Q: What surface of the target does the binder cover?

A: The target is a winged helix-turn-helix transcriptional regulator from Micromonosporaceae. The binder, a nanobody, lies across its beta strands and reaches the neighbouring loops and helices. All structures and binding outcomes here are computed, not measured.

Q: Here is the target: MHSFQRVYDAVRLCGHRWSLEILTALQQGQPMRFTDLLHTISPAPSSKSLNEALRRLQEHGLVGHVEGTEGSRYALTEAGEELLPVLMSFLADLGQWLDTYGDETSQPSANNRTRP

And the starting nanobody: QVQLQESGGGLVQAGGSLRLSCAASGRTSSLKIAGWFRQAPGKEREFVAAVLVRGRAPYNADSVKGRFTISRDNAKNTVSLQMNSLKPEDTAVYYCAAVESNTFSESNVDYWGQGTQVTVSS

How do they meet?

A: Numbering runs sequentially along each chain, without an antibody scheme. The nanobody's CDR3 pairs backbone to backbone with the target strand holding H65, V66 and E67. CDR2 spans target P31, T77, E78 and E81, while framework F47 meets target V66 and G68, and framework D62 forms salt bridges with target R33 and R73. This design is the first baseline, and every substitution is in the nanobody.

Q: Round 1 changes A to K at position 57, in CDR2, and S to Y at position 105, in CDR3. What happens?

A: A57 rests against target P31, and S105 against target E67. The pair is predicted to weaken binding, so the baseline stays. No reliable pose emerges; either larger side chain might crowd its site.

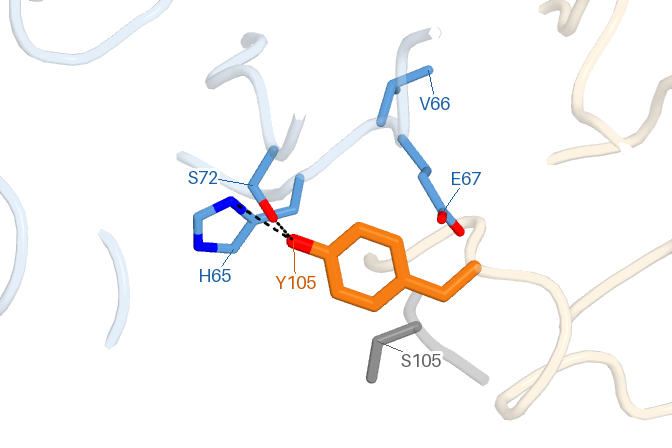
S to Y at position 105 near target V66 and E67, with the old side chain gray, the new one orange and target residues blue. Dashes in these pictures mark polar contacts in a single prediction; the discussion ignores those that don't recur across predictions.

Q: Round 2 has G to A at position 55, Y to H at position 59 and N to D at position 102.

A: In CDR2, G55 has no steady partner, while Y59 lies against target P31, V66 and R73. N102 pairs its backbone with target H65. These substitutions are predicted to weaken binding greatly and are dropped. The pose is uncertain, though histidine may cover less of that patch than tyrosine.

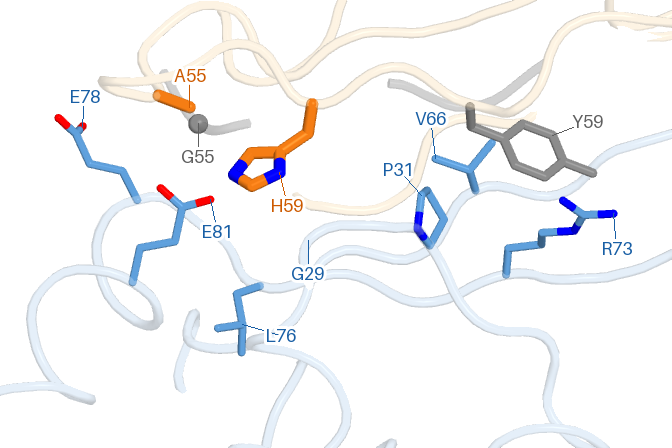
Y to H at position 59 and G to A at position 55, overlaid on the earlier pose near target P31, V66 and E78.

Q: What about round 3, with R to Y at position 56, N to D at position 102 and S to I at position 105?

A: R56 forms a salt bridge with target E81, while N102 and S105 meet target H65 and E67. This set is predicted to weaken binding sharply and is discarded. There is no dependable pose, but removing a positive charge and adding a negative one plausibly suits this glutamate-rich surface poorly.

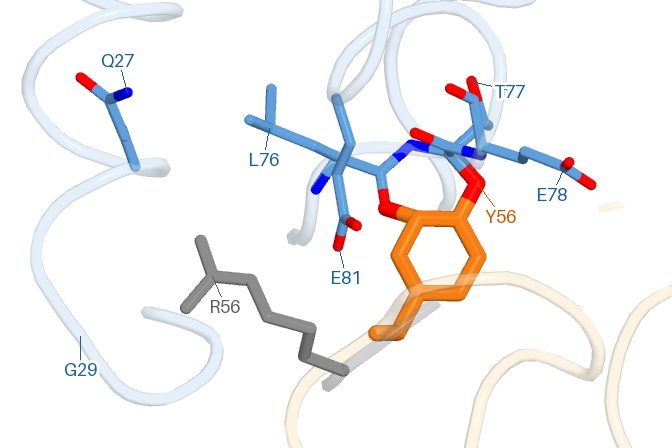
R to Y at position 56, near target E78 and E81.

Q: Round 4 combines L to T at position 52, N to D at position 102 and F to S at position 104.

A: L52 in CDR2 contacts target T77. N102 and F104 both bond to the target strand's backbone, and F104 also leans on target V66. The combination is predicted to weaken binding severely, leaving the baseline unchanged. With the pose unresolved, lost hydrophobic surface is only a guess, and the aspartate's share is unknown because it always has company.

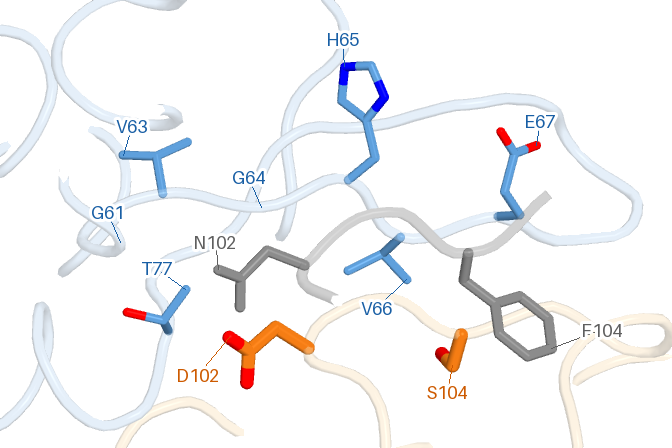
N to D at position 102 and F to S at position 104, along target H65, V66 and E67.

Q: In round 5 come L to I at position 52, G to L at position 55 and P to M at position 58.

A: L52 meets target T77, G55 has no lasting contact, and P58 grazes target P31. The variant is predicted to weaken binding by a wide margin and is set aside. It cannot be placed reliably; replacing both a glycine and a proline might reshape CDR2.

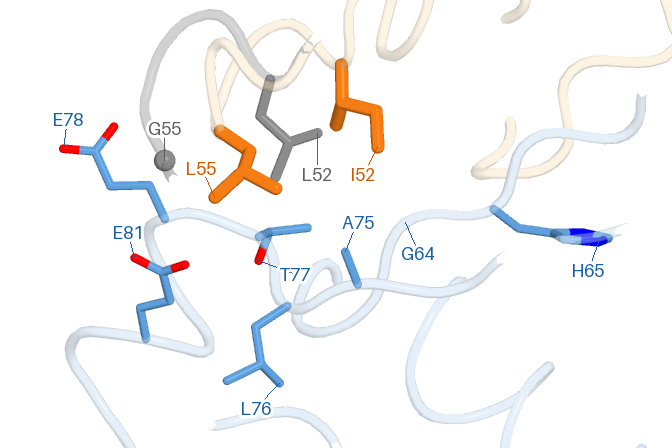
G to L at position 55 and L to I at position 52, near target T77 and E78.

Q: Round 6 brings I to K at position 33, G to A at position 55 and Y to Q at position 59.

A: I33 in CDR1 only brushes target H65, G55 has no regular partner, and Y59 covers target P31, V66 and R73. Together they are predicted to weaken binding greatly and are not kept. No clear pose forms. Losing the ring at 59 is one possible cause, though the other substitutions could matter as much.

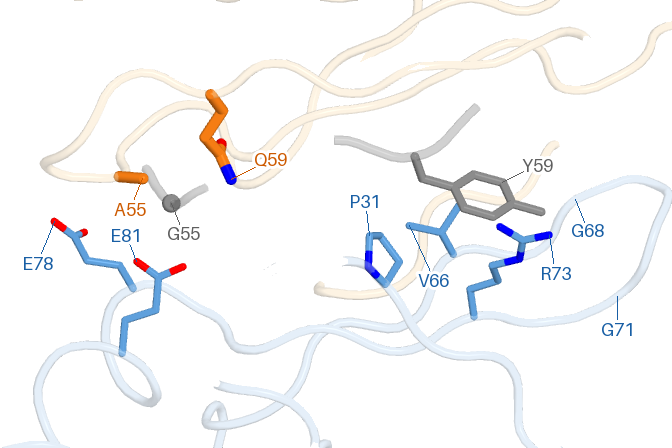
Y to Q at position 59 and G to A at position 55, overlaid on the earlier pose near target P31, R73 and E78.

Q: How does round 7 fare, with T to A at position 103 and S to G at position 105?

A: These CDR3 residues sit against target H65 and E67, respectively. The pair is predicted to strengthen binding and becomes the baseline. A103 still meets H65, while G105 only skims E67. Elsewhere, nanobody Y59 gains contact with target Y74, and nanobody N60 a backbone hydrogen bond to target R73. Smaller residues may let the nanobody settle closer, but neither earns the credit alone.

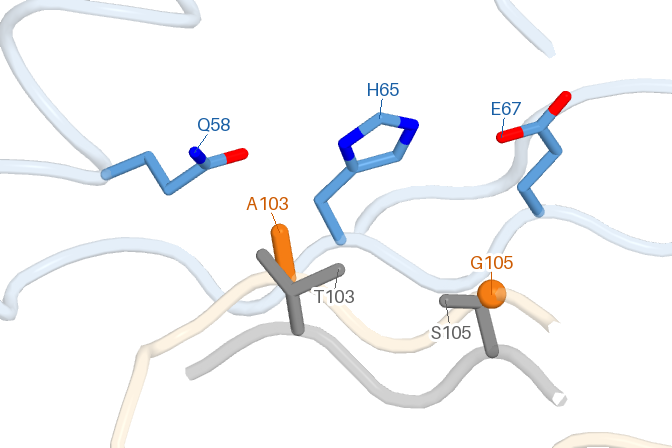
T to A at position 103 and S to G at position 105, beside target H65 and E67.

Q: Round 8 is F to N at position 104.

A: F104 makes backbone hydrogen bonds with target H65 and E67 and rests on target V66. Asparagine is predicted to weaken binding drastically, so phenylalanine stays. The pose becomes uncertain. Since asparagine could make the same backbone bonds, a small polar side chain probably supports this stretch poorly.

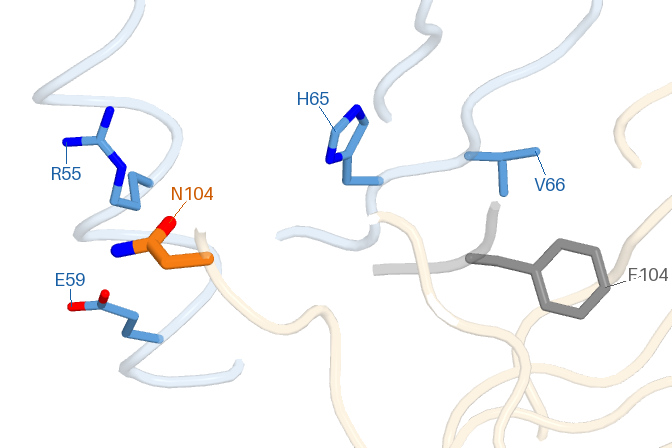
F to N at position 104, overlaid on the earlier pose near target H65 and V66.

Q: Round 9 takes I to V at position 33, R to N at position 54 and F to L at position 104.

A: I33 lightly touches target H65 and V66, and F104 lies along the same strand. R54 in CDR2 holds target E78 through a salt bridge and a backbone bond. The trio is predicted to weaken binding heavily and is dropped. No trustworthy pose results, but asparagine cannot form that salt bridge, which may contribute.

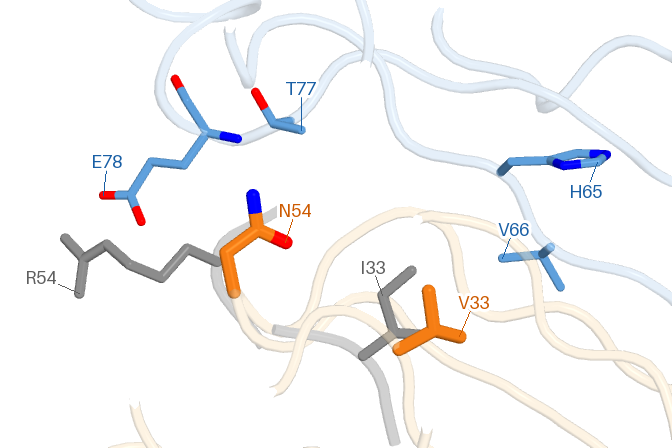
R to N at position 54 and I to V at position 33, near target E78, H65 and V66.

Q: And round 10, N to Y at position 102?

A: N102 hydrogen-bonds to the backbone of target Q58 and pairs with target H65. Tyrosine is predicted to strengthen binding greatly, giving a new baseline. It keeps the H65 pairing and lies against target Q58, G61 and T77. The ring likely covers surface that asparagine is too small to reach, outweighing the lost hydrogen bond.

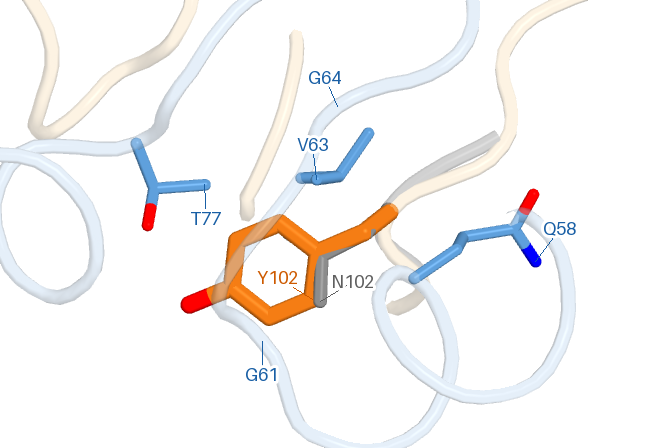
N to Y at position 102, among target Q58, G61 and T77.

Q: Round 11 pairs R to K at position 54 with F to Y at position 104.

A: R54 grips target E78, and F104 runs along target H65, V66 and E67. The pair is predicted to weaken binding and is not adopted. Y104 keeps the same contacts. K54 keeps the backbone bond but loses the salt bridge, and nanobody L52 leaves target T77. Lysine may reach the carboxylate less well than arginine, though the new hydroxyl at 104 could also cost something.

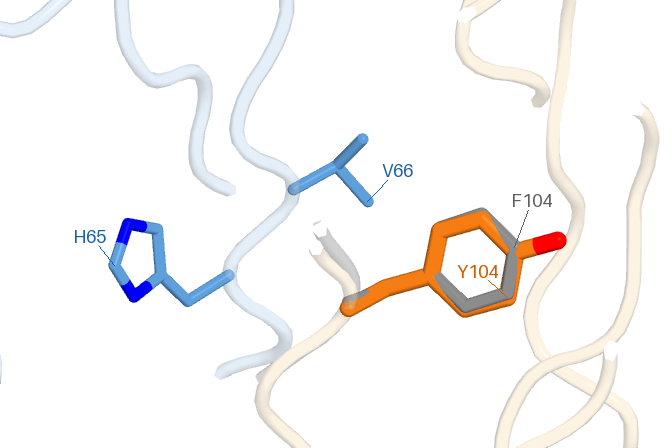
F to Y at position 104, beside target H65 and V66.

Q: Round 12 has A to W at position 50, L to E at position 52 and G to H at position 55.

A: In CDR2, A50 sits against target V66 and L52 against target T77, while G55 grazes target T77 and E78. These substitutions are predicted to weaken binding steeply, and the baseline holds. The pose is undetermined; tryptophan may not fit, and glutamate could repel target E78.

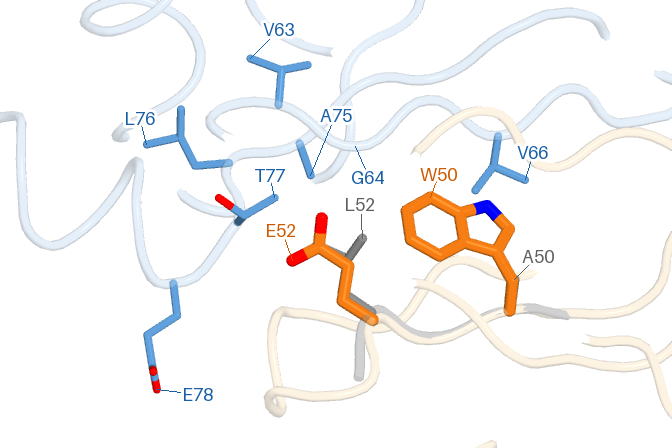
L to E at position 52 and A to W at position 50, overlaid on the earlier pose near target V66, T77 and E78.

Q: What does A to T at position 103 do in round 13?

A: A103 makes only faint contact with target Q58 and H65. Restoring threonine is predicted to weaken binding, so alanine remains. Yet T103 hydrogen-bonds to both and lies against target H65 and E67. The contacts do not explain this result.

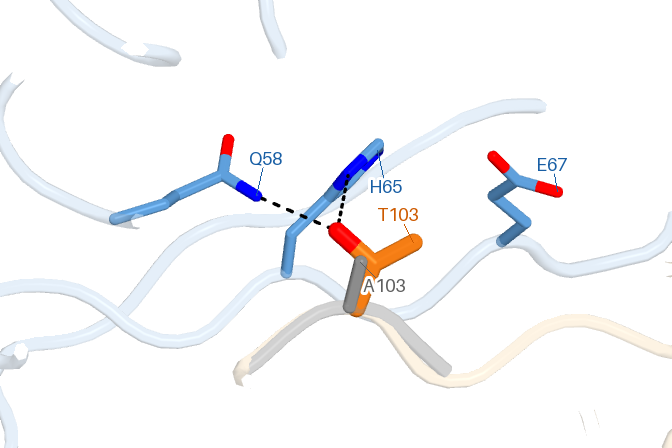
A to T at position 103, near target Q58, H65 and E67.

Q: Round 14 is A to Y at position 50.

A: A50 faces target V66. This substitution is predicted to weaken binding greatly and is discarded. No settled pose appears. As with tryptophan, the likely trouble is too little room for a large ring.

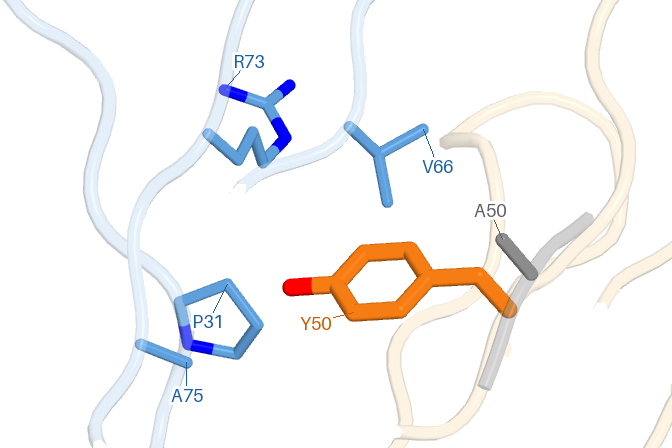
A to Y at position 50, near target P31, V66 and R73.

Q: Round 15 joins P to T at position 58, A to T at position 103 and F to L at position 104.

A: P58 brushes target P31, A103 brushes target Q58 and H65, and F104 follows the target strand. The combination is predicted to strengthen binding, and all three enter the baseline. T58 still just grazes P31. T103 hydrogen-bonds to H65 and contacts target E67. L104 keeps the backbone bonds but gives up target V66, and nanobody Y59 loses a hydrogen bond to target A75's backbone. These contacts leave the gain unexplained. Threonine at 103 does worse alone, so its effect may depend on its neighbours, and leucine is evidently tolerated here despite round 9.

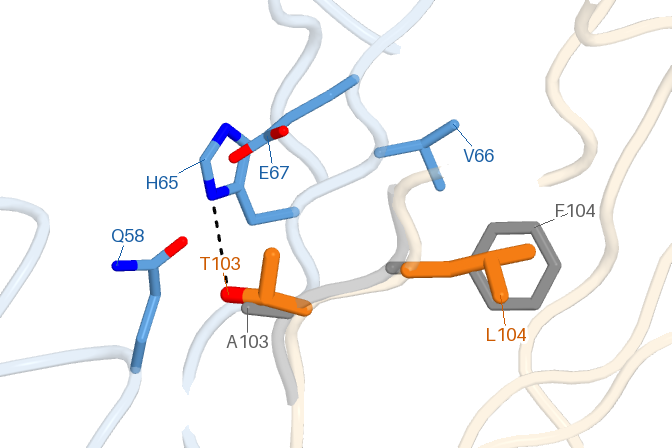
F to L at position 104 and A to T at position 103, along target H65, V66 and E67.

Q: Round 16 makes R to N at position 56, A to L at position 57 and Y to F at position 59.

A: R56 bridges to target E81, and A57 meets target P31. Y59 covers target P31, V66, R73 and Y74 and hydrogen-bonds to target G64's backbone. The set is predicted to weaken binding and is left out. N56 has no steady contact, L57 shifts to target G29 and A75, and F59 adds A75 but cannot bond to G64. Nanobody R54 also loses its backbone bond with target E78. The added nonpolar contact seems not to repay those polar losses.

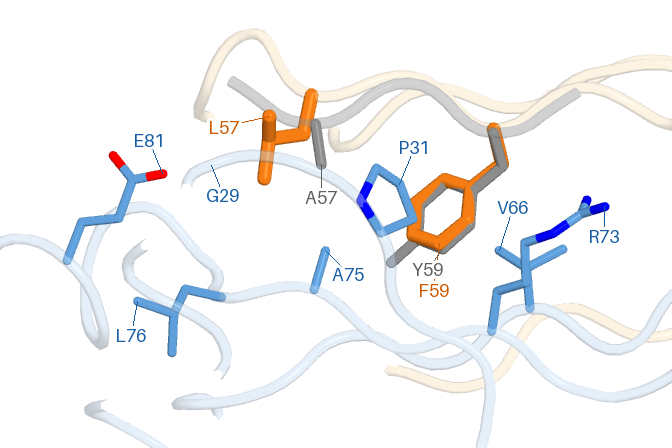
Y to F at position 59 and A to L at position 57, near target G29, P31, V66 and A75.

Q: Round 17 is I to Q at position 33.

A: I33 skims target H65 and V66. Glutamine is predicted to weaken binding, so isoleucine stays. Q33 hydrogen-bonds to H65's backbone and nanobody Y102 gains target G64, but nanobody Y59 loses target Y74. The new bond may not repay the cost of partly burying a polar group.

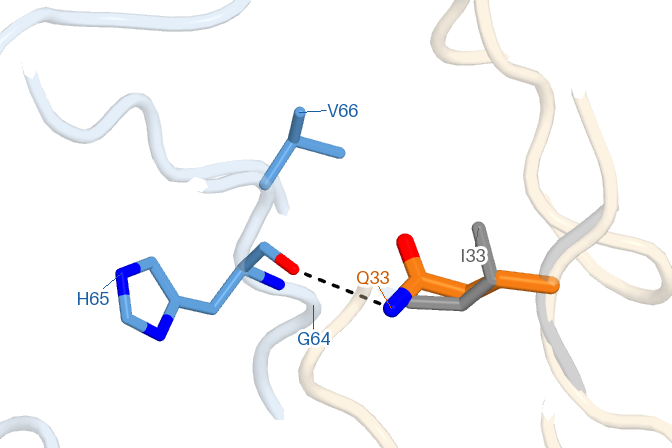
I to Q at position 33, near target G64, H65 and V66.

Q: Which design is best overall?

A: The one from round 15: QVQLQESGGGLVQAGGSLRLSCAASGRTSSLKIAGWFRQAPGKEREFVAAVLVRGRATYNADSVKGRFTISRDNAKNTVSLQMNSLKPEDTAVYYCAAVESYTLGESNVDYWGQGTQVTVSS

It differs from the start by P to T at position 58, N to Y at position 102, F to L at position 104 and S to G at position 105. It has a confidently modelled interface and is predicted to bind far more strongly than the starting design.

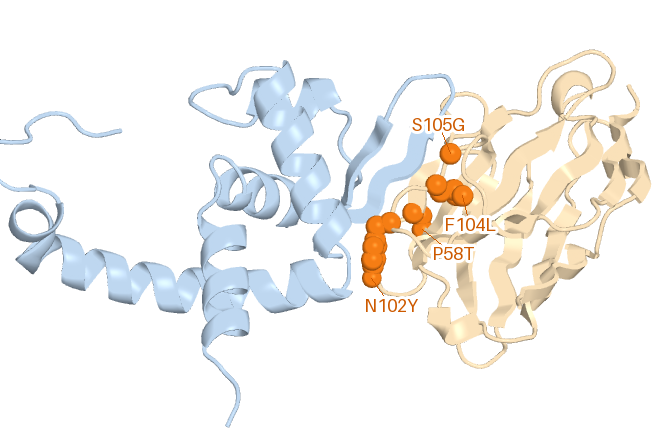
The final complex, with the target pale blue, the binder pale orange and side chains that differ from the start as orange spheres.

Q: What does this target want from a binder?

A: The predictions favor a CDR3 that pairs with the backbone of target H65 and E67, with tyrosine at 102 reaching target G61 and T77 and a hydrophobic residue at 104. They favor a small residue at 50, opposite target V66. With less certainty, since these change only in groups, they favor arginines at 54 and 56 for target E78 and E81, leucine at 52, tyrosine at 59 and glycine at 105. Framework F47 and D62 also carry the interface but go untested.

The predictions disfavor large rings at 50, asparagine at 104, glutamine at 33 and, tentatively, added negative charge. Extra hydrogen bonds alone, as at 33 and 103, do not ensure stronger predicted binding.